User: The target is an NADH:ubiquinone oxidoreductase intermediate-associated protein 30 domain-containing protein from Vibrionaceae.

Target sequence: MPMLPYSLYTLISLWFLLASSLTLSSNANASDTAMIDLTKPNEYQLWRSTNDNVMGGISQGGVRYDGETSLFSGELSLENNGGFSSANRSIEIAPEMVEVALTFIGDGRTYQMRFASWNNGNRVTYKHEFTTEKGKQQTKTFKLEDFKATFRGRPVYNAPTLIAKDVKQLGVLIADKRAGSFELKLIKIEFQP

Starting minibinder: DDDDDDDLLVFLLYRFLSTSEKKEVIIEFLRKSGDSNAEEAYDRIRQLPPGEKEDFLDLAFENLMDEKDDRKKIKKVIYKAIKNKLKKQ

Structure prediction before any mutation:
Amino acid sequence: MPMLPYSLYTLISLWFLLASSLTLSSNANASDTAMIDLTKPNEYQLWRSTNDNVMGGISQGGVRYDGETSLFSGELSLENNGGFSSANRSIEIAPEMVEVALTFIGDGRTYQMRFASWNNGNRVTYKHEFTTEKGKQQTKTFKLEDFKATFRGRPVYNAPTLIAKDVKQLGVLIADKRAGSFELKLIKIEFQP
Amino acid sequence: DDDDDDDLLVFLLYRFLSTSEKKEVIIEFLRKSGDSNAEEAYDRIRQLPPGEKEDFLDLAFENLMDEKDDRKKIKKVIYKAIKNKLKKQ
Repeated sequence: MPMLPYSLYTLISLWFLLASSLTLSSNANASDTAMIDLTKPNEYQLWRSTNDNVMGGISQGGVRYDGETSLFSGELSLENNGGFSSANRSIEIAPEMVEVALTFIGDGRTYQMRFASWNNGNRVTYKHEFTTEKGKQQTKTFKLEDFKATFRGRPVYNAPTLIAKDVKQLGVLIADKRAGSFELKLIKIEFQP
Repeated sequence: DDDDDDDLLVFLLYRFLSTSEKKEVIIEFLRKSGDSNAEEAYDRIRQLPPGEKEDFLDLAFENLMDEKDDRKKIKKVIYKAIKNKLKKQ
């Protein structure tokens, strides 16, 4: 009995030190994003476009760096069962976040901010529309809980509320039923508790 | 417009489908629409990275549900796919 108490205290002390280090590393290395600076030249490389051309539509669109911003731009077409252009990136958001602010310069067209979440193995996408004034820098702030699950624009009463911890992607989309060029200069996306 | 009440059911049924089954729904819709590029669309969808494939399949479905004639066609395709899925189980 006397020989074991010293060794046991030493082992317990090492266990606490290891647990403390793991806790600090876990907190310090959380891959949670509070802000995306879309004015950085390399940010656009994290974005991937998804357009209706995959199914035979002829819309074109994506994100590129225009020398100042991450520019979401292209040409929307309603031909061949088409009518959409989108761009998305992966993201992890701290669980306490409840709001998102988007800063942009638009072209007068209407866009959607979108999130994809995973909940109990189910992928759900959510949207919030926002209008733009041509050439004006605007900031729009949305509560995450105000995003609607994407079922033809109707609210889905039994869909889970969008919460930060479930989010794995964010993006932008244009599907405003108007053919023609579009330009949305993205400047900043910022999450707030 | 009497189909609007089951739009929610159709969205839930589509989400129940696997990625492969969602692809077959979109392709069958294109075949029924007389689209000569349905085979090429099959290959393009198959080649998408996994995350982009899921995004595309959901966006395509949303877009098709927004136009009345497309909506009616894709609902029929989905109901048939679900019926076939249940028979195999």

Model: All structures and outcomes here are computed, not measured, with each effect judged by comparing predicted interfaces.

User: What happens if the binder's Asp55 to Ser change is made in helix 4?

Model: Predicted binding is far weaker than for the starting design, our reference. Asp55 forms a salt bridge with the target's Arg123 and a hydrogen bond to its Gln169. Serine lacks the charge for that bridge, which may be why the model cannot place the binder reliably.

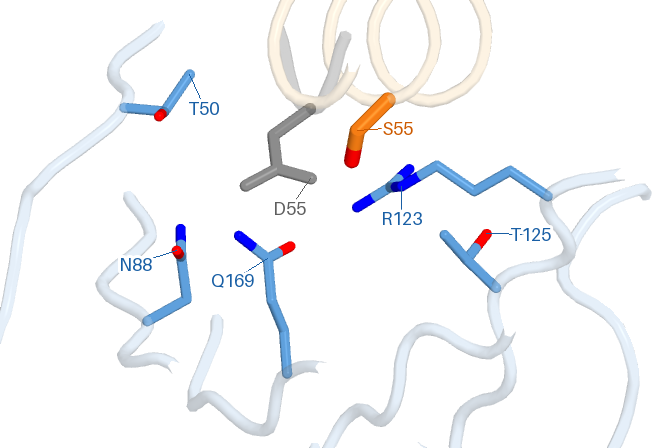
Asp55 to Ser near Arg123 and Gln169, with the old side chain gray, the new one orange and target residues blue. Throughout, dashed lines are the polar contacts of just the one model drawn; the text goes by what most predictions agree on, which may be fewer bonds.

User: What about Ala41 to Trp, in helix 3?

Model: Predicted binding is essentially unchanged, so the reference stays. Alanine rests against the target's Met55, and tryptophan also reaches Gly56. There seems to be room for a large ring, but little reward.

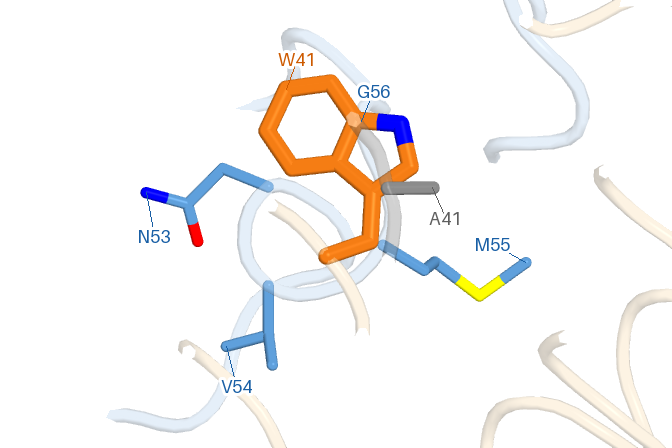
Ala41 to Trp beside the target's Met55 and Gly56.

User: And Glu62 to Trp, in helix 4?

Model: This design has much weaker predicted binding. Glu62 pairs with the target's Arg114 and touches Thr150. A bulky, neutral ring cannot supply that charge pairing, a likely reason no dependable complex emerges.

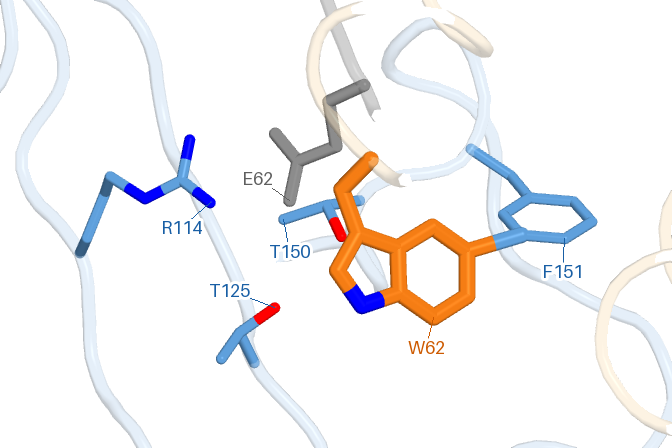
Glu62 to Trp with the target's Arg114, Thr150 and Phe151.

User: How does Leu59 to Ile fare, in the same helix?

Model: Predicted binding is stronger, and this design becomes the reference. Leucine contacts the target's Thr50, Phe84 and Leu173, while isoleucine gives up Thr50. Elsewhere, the binder's Ala60 now meets Phe84 and its Leu12 meets Tyr157. Branching nearer the backbone may let the binder settle better against this hydrophobic patch.

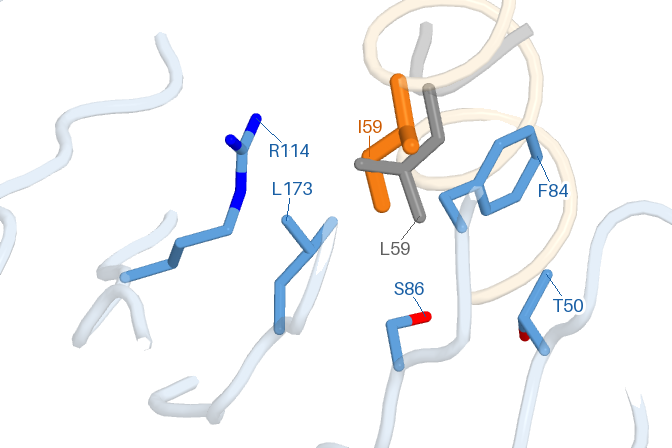
Leu59 to Ile among the target's Thr50, Phe84 and Leu173.

User: What does Phe11 to Leu do, in helix 1?

Model: It makes predicted binding weaker. Phenylalanine lies against the target's Thr150 and Phe151, but leucine keeps only Phe151. The binder's Arg15 gains contact with Phe151, yet apparently cannot make up for the broad aromatic ring.

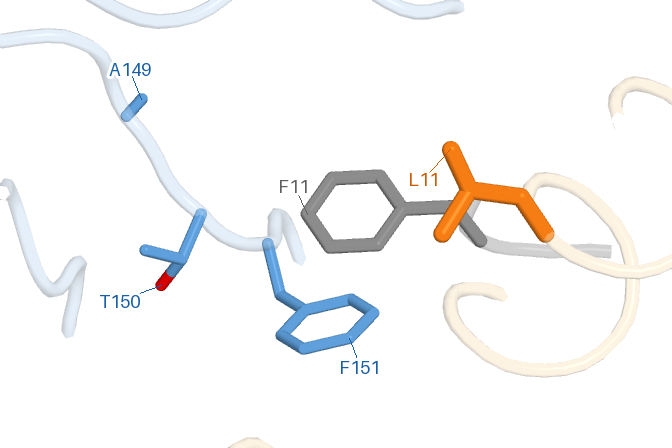
Phe11 to Leu next to the target's Thr150 and Phe151.

User: And Arg44 to Ser, in helix 3?

Model: The prediction is for far weaker binding. Arg44 donates a hydrogen bond to the backbone of the target's Asn53 and leans on Val54. Serine is probably too short for either role, and the binder's placement becomes uncertain.

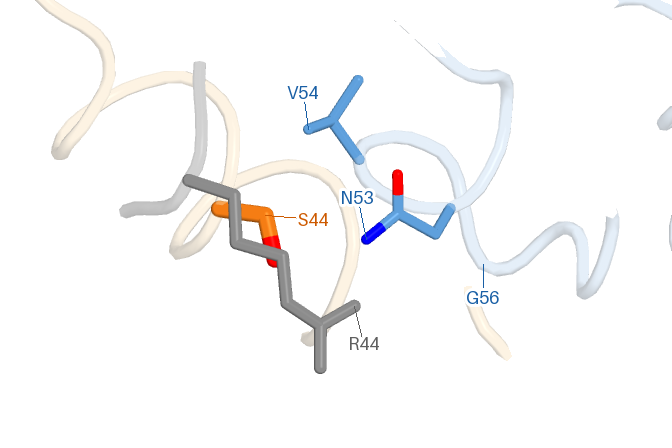
Arg44 to Ser near the target's Asn53 and Val54.

User: What comes of Asn63 to Ser, in helix 4?

Model: Binding is predicted to be weaker. Asparagine hydrogen-bonds to the backbone of the target's Asn81 and Gly82 and touches Phe84. Serine retains just the Phe84 contact, suggesting that this loop needs the longer amide. The binder also loses Ala60's contact with Phe84 and Asp70's hydrogen bond to Asn81, though Asp66 gains a backbone hydrogen bond with the target's Lys177.

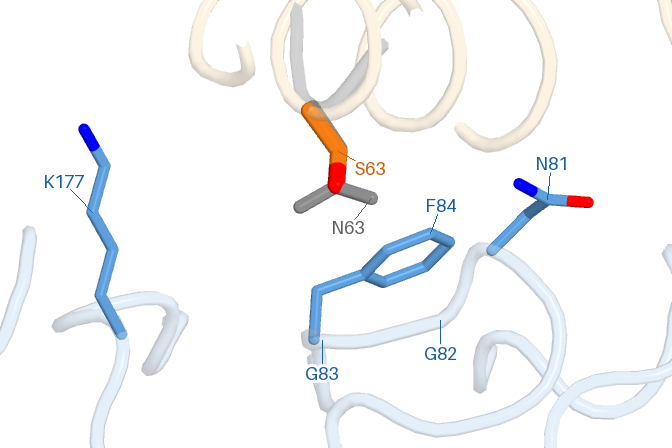
Asn63 to Ser with the target's Asn81, Gly82 and Phe84.

User: Back in helix 3, what about Arg44 to Asp?

Model: Predicted binding is much weaker, with no trustworthy arrangement of the chains. Aspartate cannot replace arginine as a donor to the target's Asn53 backbone, and has less length to lay along Val54. Since neutral serine also fares badly, losing arginine may matter more than adding negative charge.

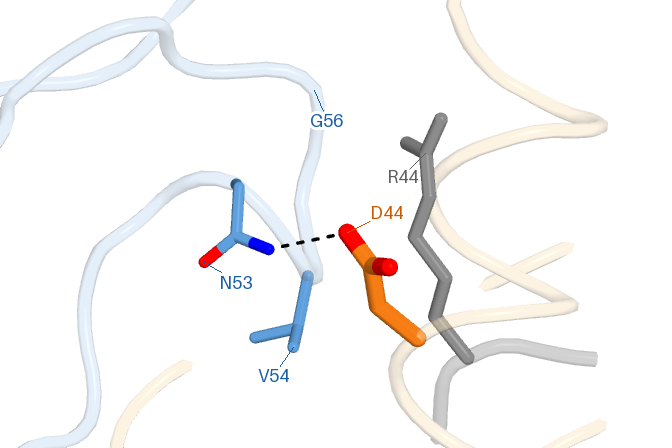
Arg44 to Asp beside the target's Asn53 and Val54.

User: How about Phe56 to Leu, in helix 4?

Model: Far weaker binding is predicted. The ring nestles among the target's Thr50, Val54, Met55 and Phe84. Leucine is hydrophobic too, but presumably fills this space poorly, and the model finds no convincing fit.

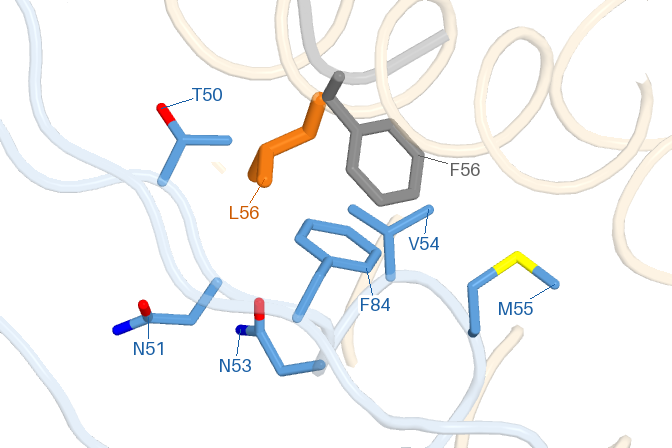
Phe56 to Leu among the target's Thr50, Val54, Met55 and Phe84.

User: And Glu62 to Ile?

Model: Predicted binding becomes much weaker. In the current reference, Glu62 forms salt bridges with the target's Arg114 and Lys127 and touches Thr150. Isoleucine, like tryptophan, leaves the complex ill-defined, pointing to lost charge more than added bulk.

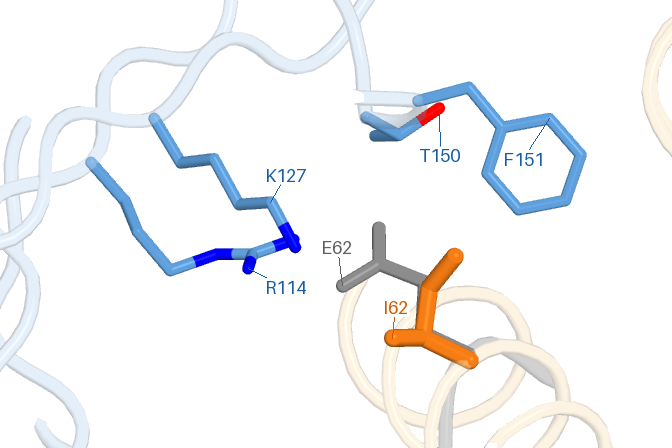
Glu62 to Ile, overlaid on the reference's pose, near the target's Arg114 and Lys127.

User: What is the effect of Leu30 to Tyr, in helix 2?

Model: Binding is far weaker in the prediction. Leu30 makes a hydrophobic contact with the target's Met55. Tyrosine might crowd that spot or disturb the binder's own packing, but without a reliable structure the cause is unclear.

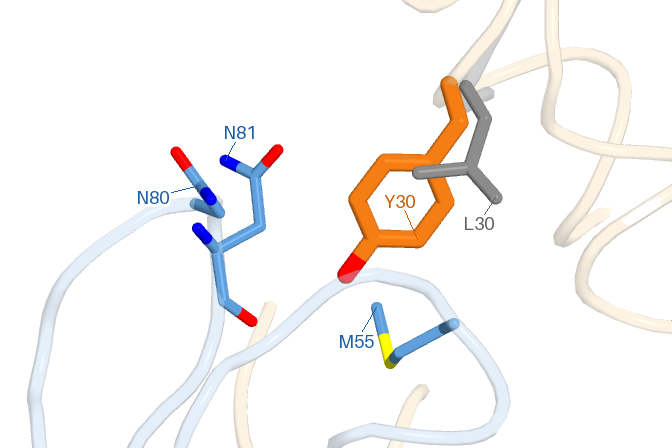
Leu30 to Tyr, overlaid on the reference's pose, by the target's Met55 and Asn81.

User: And Leu48 to Ala, in the loop before helix 4?

Model: This gives much weaker predicted binding. Leu48 covers part of the target's Val54, which alanine's methyl group probably cannot reach. The model no longer settles on how the chains meet.

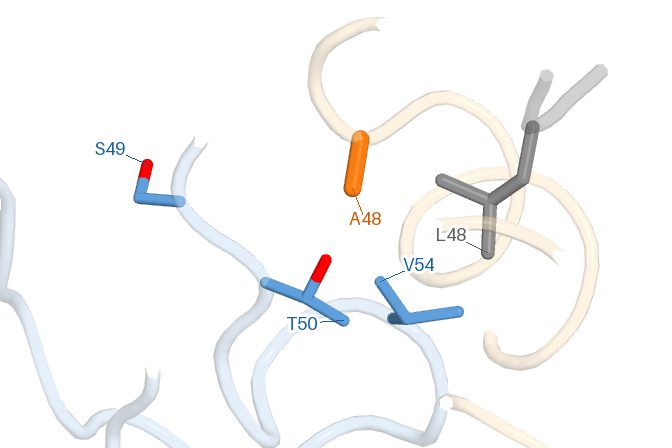
Leu48 to Ala, overlaid on the reference's pose, near the target's Val54.

User: What about Gly51 to Glu, in helix 4?

Model: Stronger binding is predicted, making this the reference, with Ile59 retained. Glycine only grazes the target's Arg123 and Gln169, whereas glutamate rests against Gln169. The binder's Asp5 also gains a salt bridge with the target's Arg154. The added contacts may help, as may glutamate's greater tendency to form a helix.

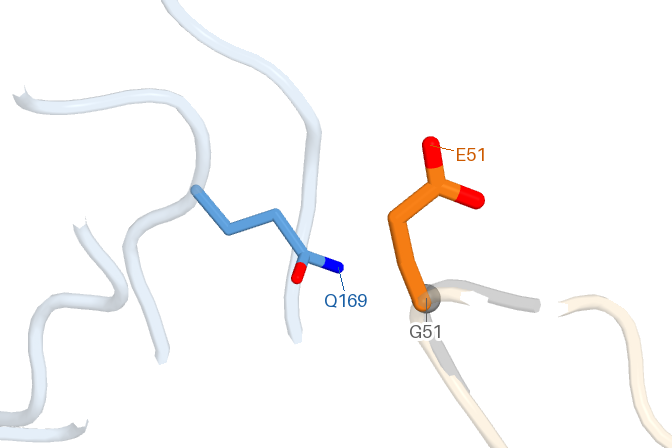
Gly51 to Glu beside the target's Gln169.

User: And Ile45 to Ser, in helix 3?

Model: Predicted binding is far weaker, and the binder has no well-defined position. Ile45 merely brushes the target's Val54 in the reference, so its contacts do not explain such a loss. It may support the binder's own fold in a way small, polar serine cannot.

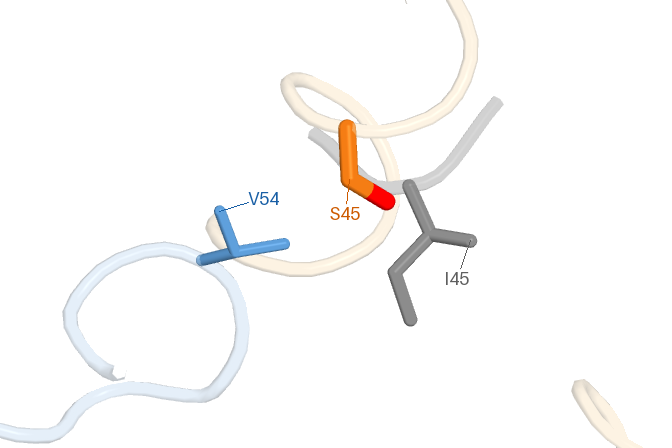
Ile45 to Ser, overlaid on the reference's pose, next to the target's Val54.

User: What does Leu8 to Tyr do, in helix 1?

Model: It makes predicted binding stronger and joins Ile59 and Glu51 in the reference. Leucine hardly reaches the target's Phe151, Arg154 and Pro155. Tyrosine lies against Arg154 and Pro155 and hydrogen-bonds to the backbone of Pro155 and Tyr157, so a hydroxyl-tipped ring seems to suit this loop. The binder's Ile59 also gains contact with the target's Arg114, and its Phe61 with Phe151.

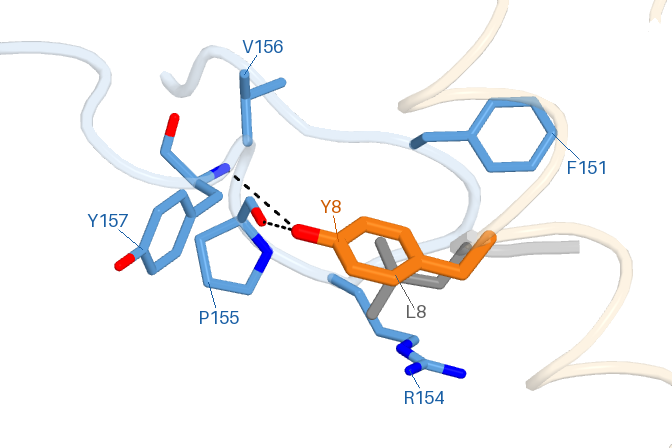
Leu8 to Tyr with the target's Arg154, Pro155 and Tyr157.

User: Which design is best overall?

Model: The one combining Leu59 to Ile, Gly51 to Glu and Leu8 to Tyr. Its interface is modelled with confidence, and its predicted binding is far stronger than the starting design's.

Its sequence is: DDDDDDDYLVFLLYRFLSTSEKKEVIIEFLRKSGDSNAEEAYDRIRQLPPEEKEDFLDIAFENLMDEKDDRKKIKKVIYKAIKNKLKKQ

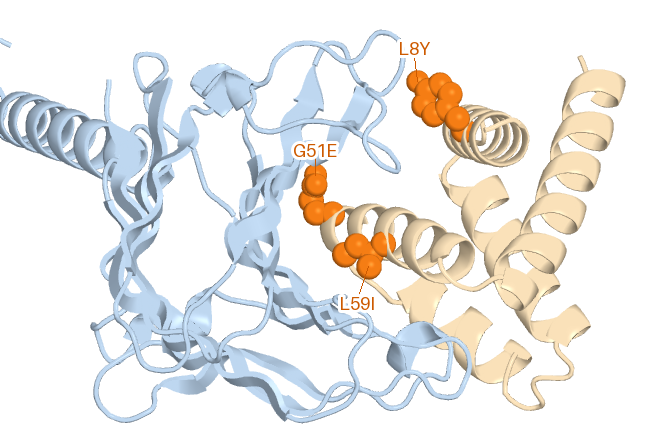
The final complex, with the target pale blue, the binder pale orange and the changed side chains as orange spheres.

User: What does this target want from a binder?

Model: The predictions favor close hydrophobic packing around the target's Val54, Met55 and Phe84, supplied by the binder's aromatic Phe56 and aliphatic Leu30, Leu48 and Ile59. They also favor acidic side chains facing the target's positive charges, with Asp55 opposite Arg123 and Glu62 opposite Arg114 and Lys127.

Exposed target backbone appears to suit hydrogen-bonding groups with enough reach: the binder's Arg44 for Asn53, Asn63 for Asn81 and Gly82, and Tyr8 for Pro155 and Tyr157. A ring at binder position 11 is preferred against the target's Phe151, and glutamate does better than glycine at 51, beside Gln169.

The predictions argue against removing the binder's charge at 55 or 62, shrinking its side chains at 11, 44, 45, 48, 56 or 63, and putting tyrosine at 30. Extra bulk at 41 is tolerated but brings no predicted gain.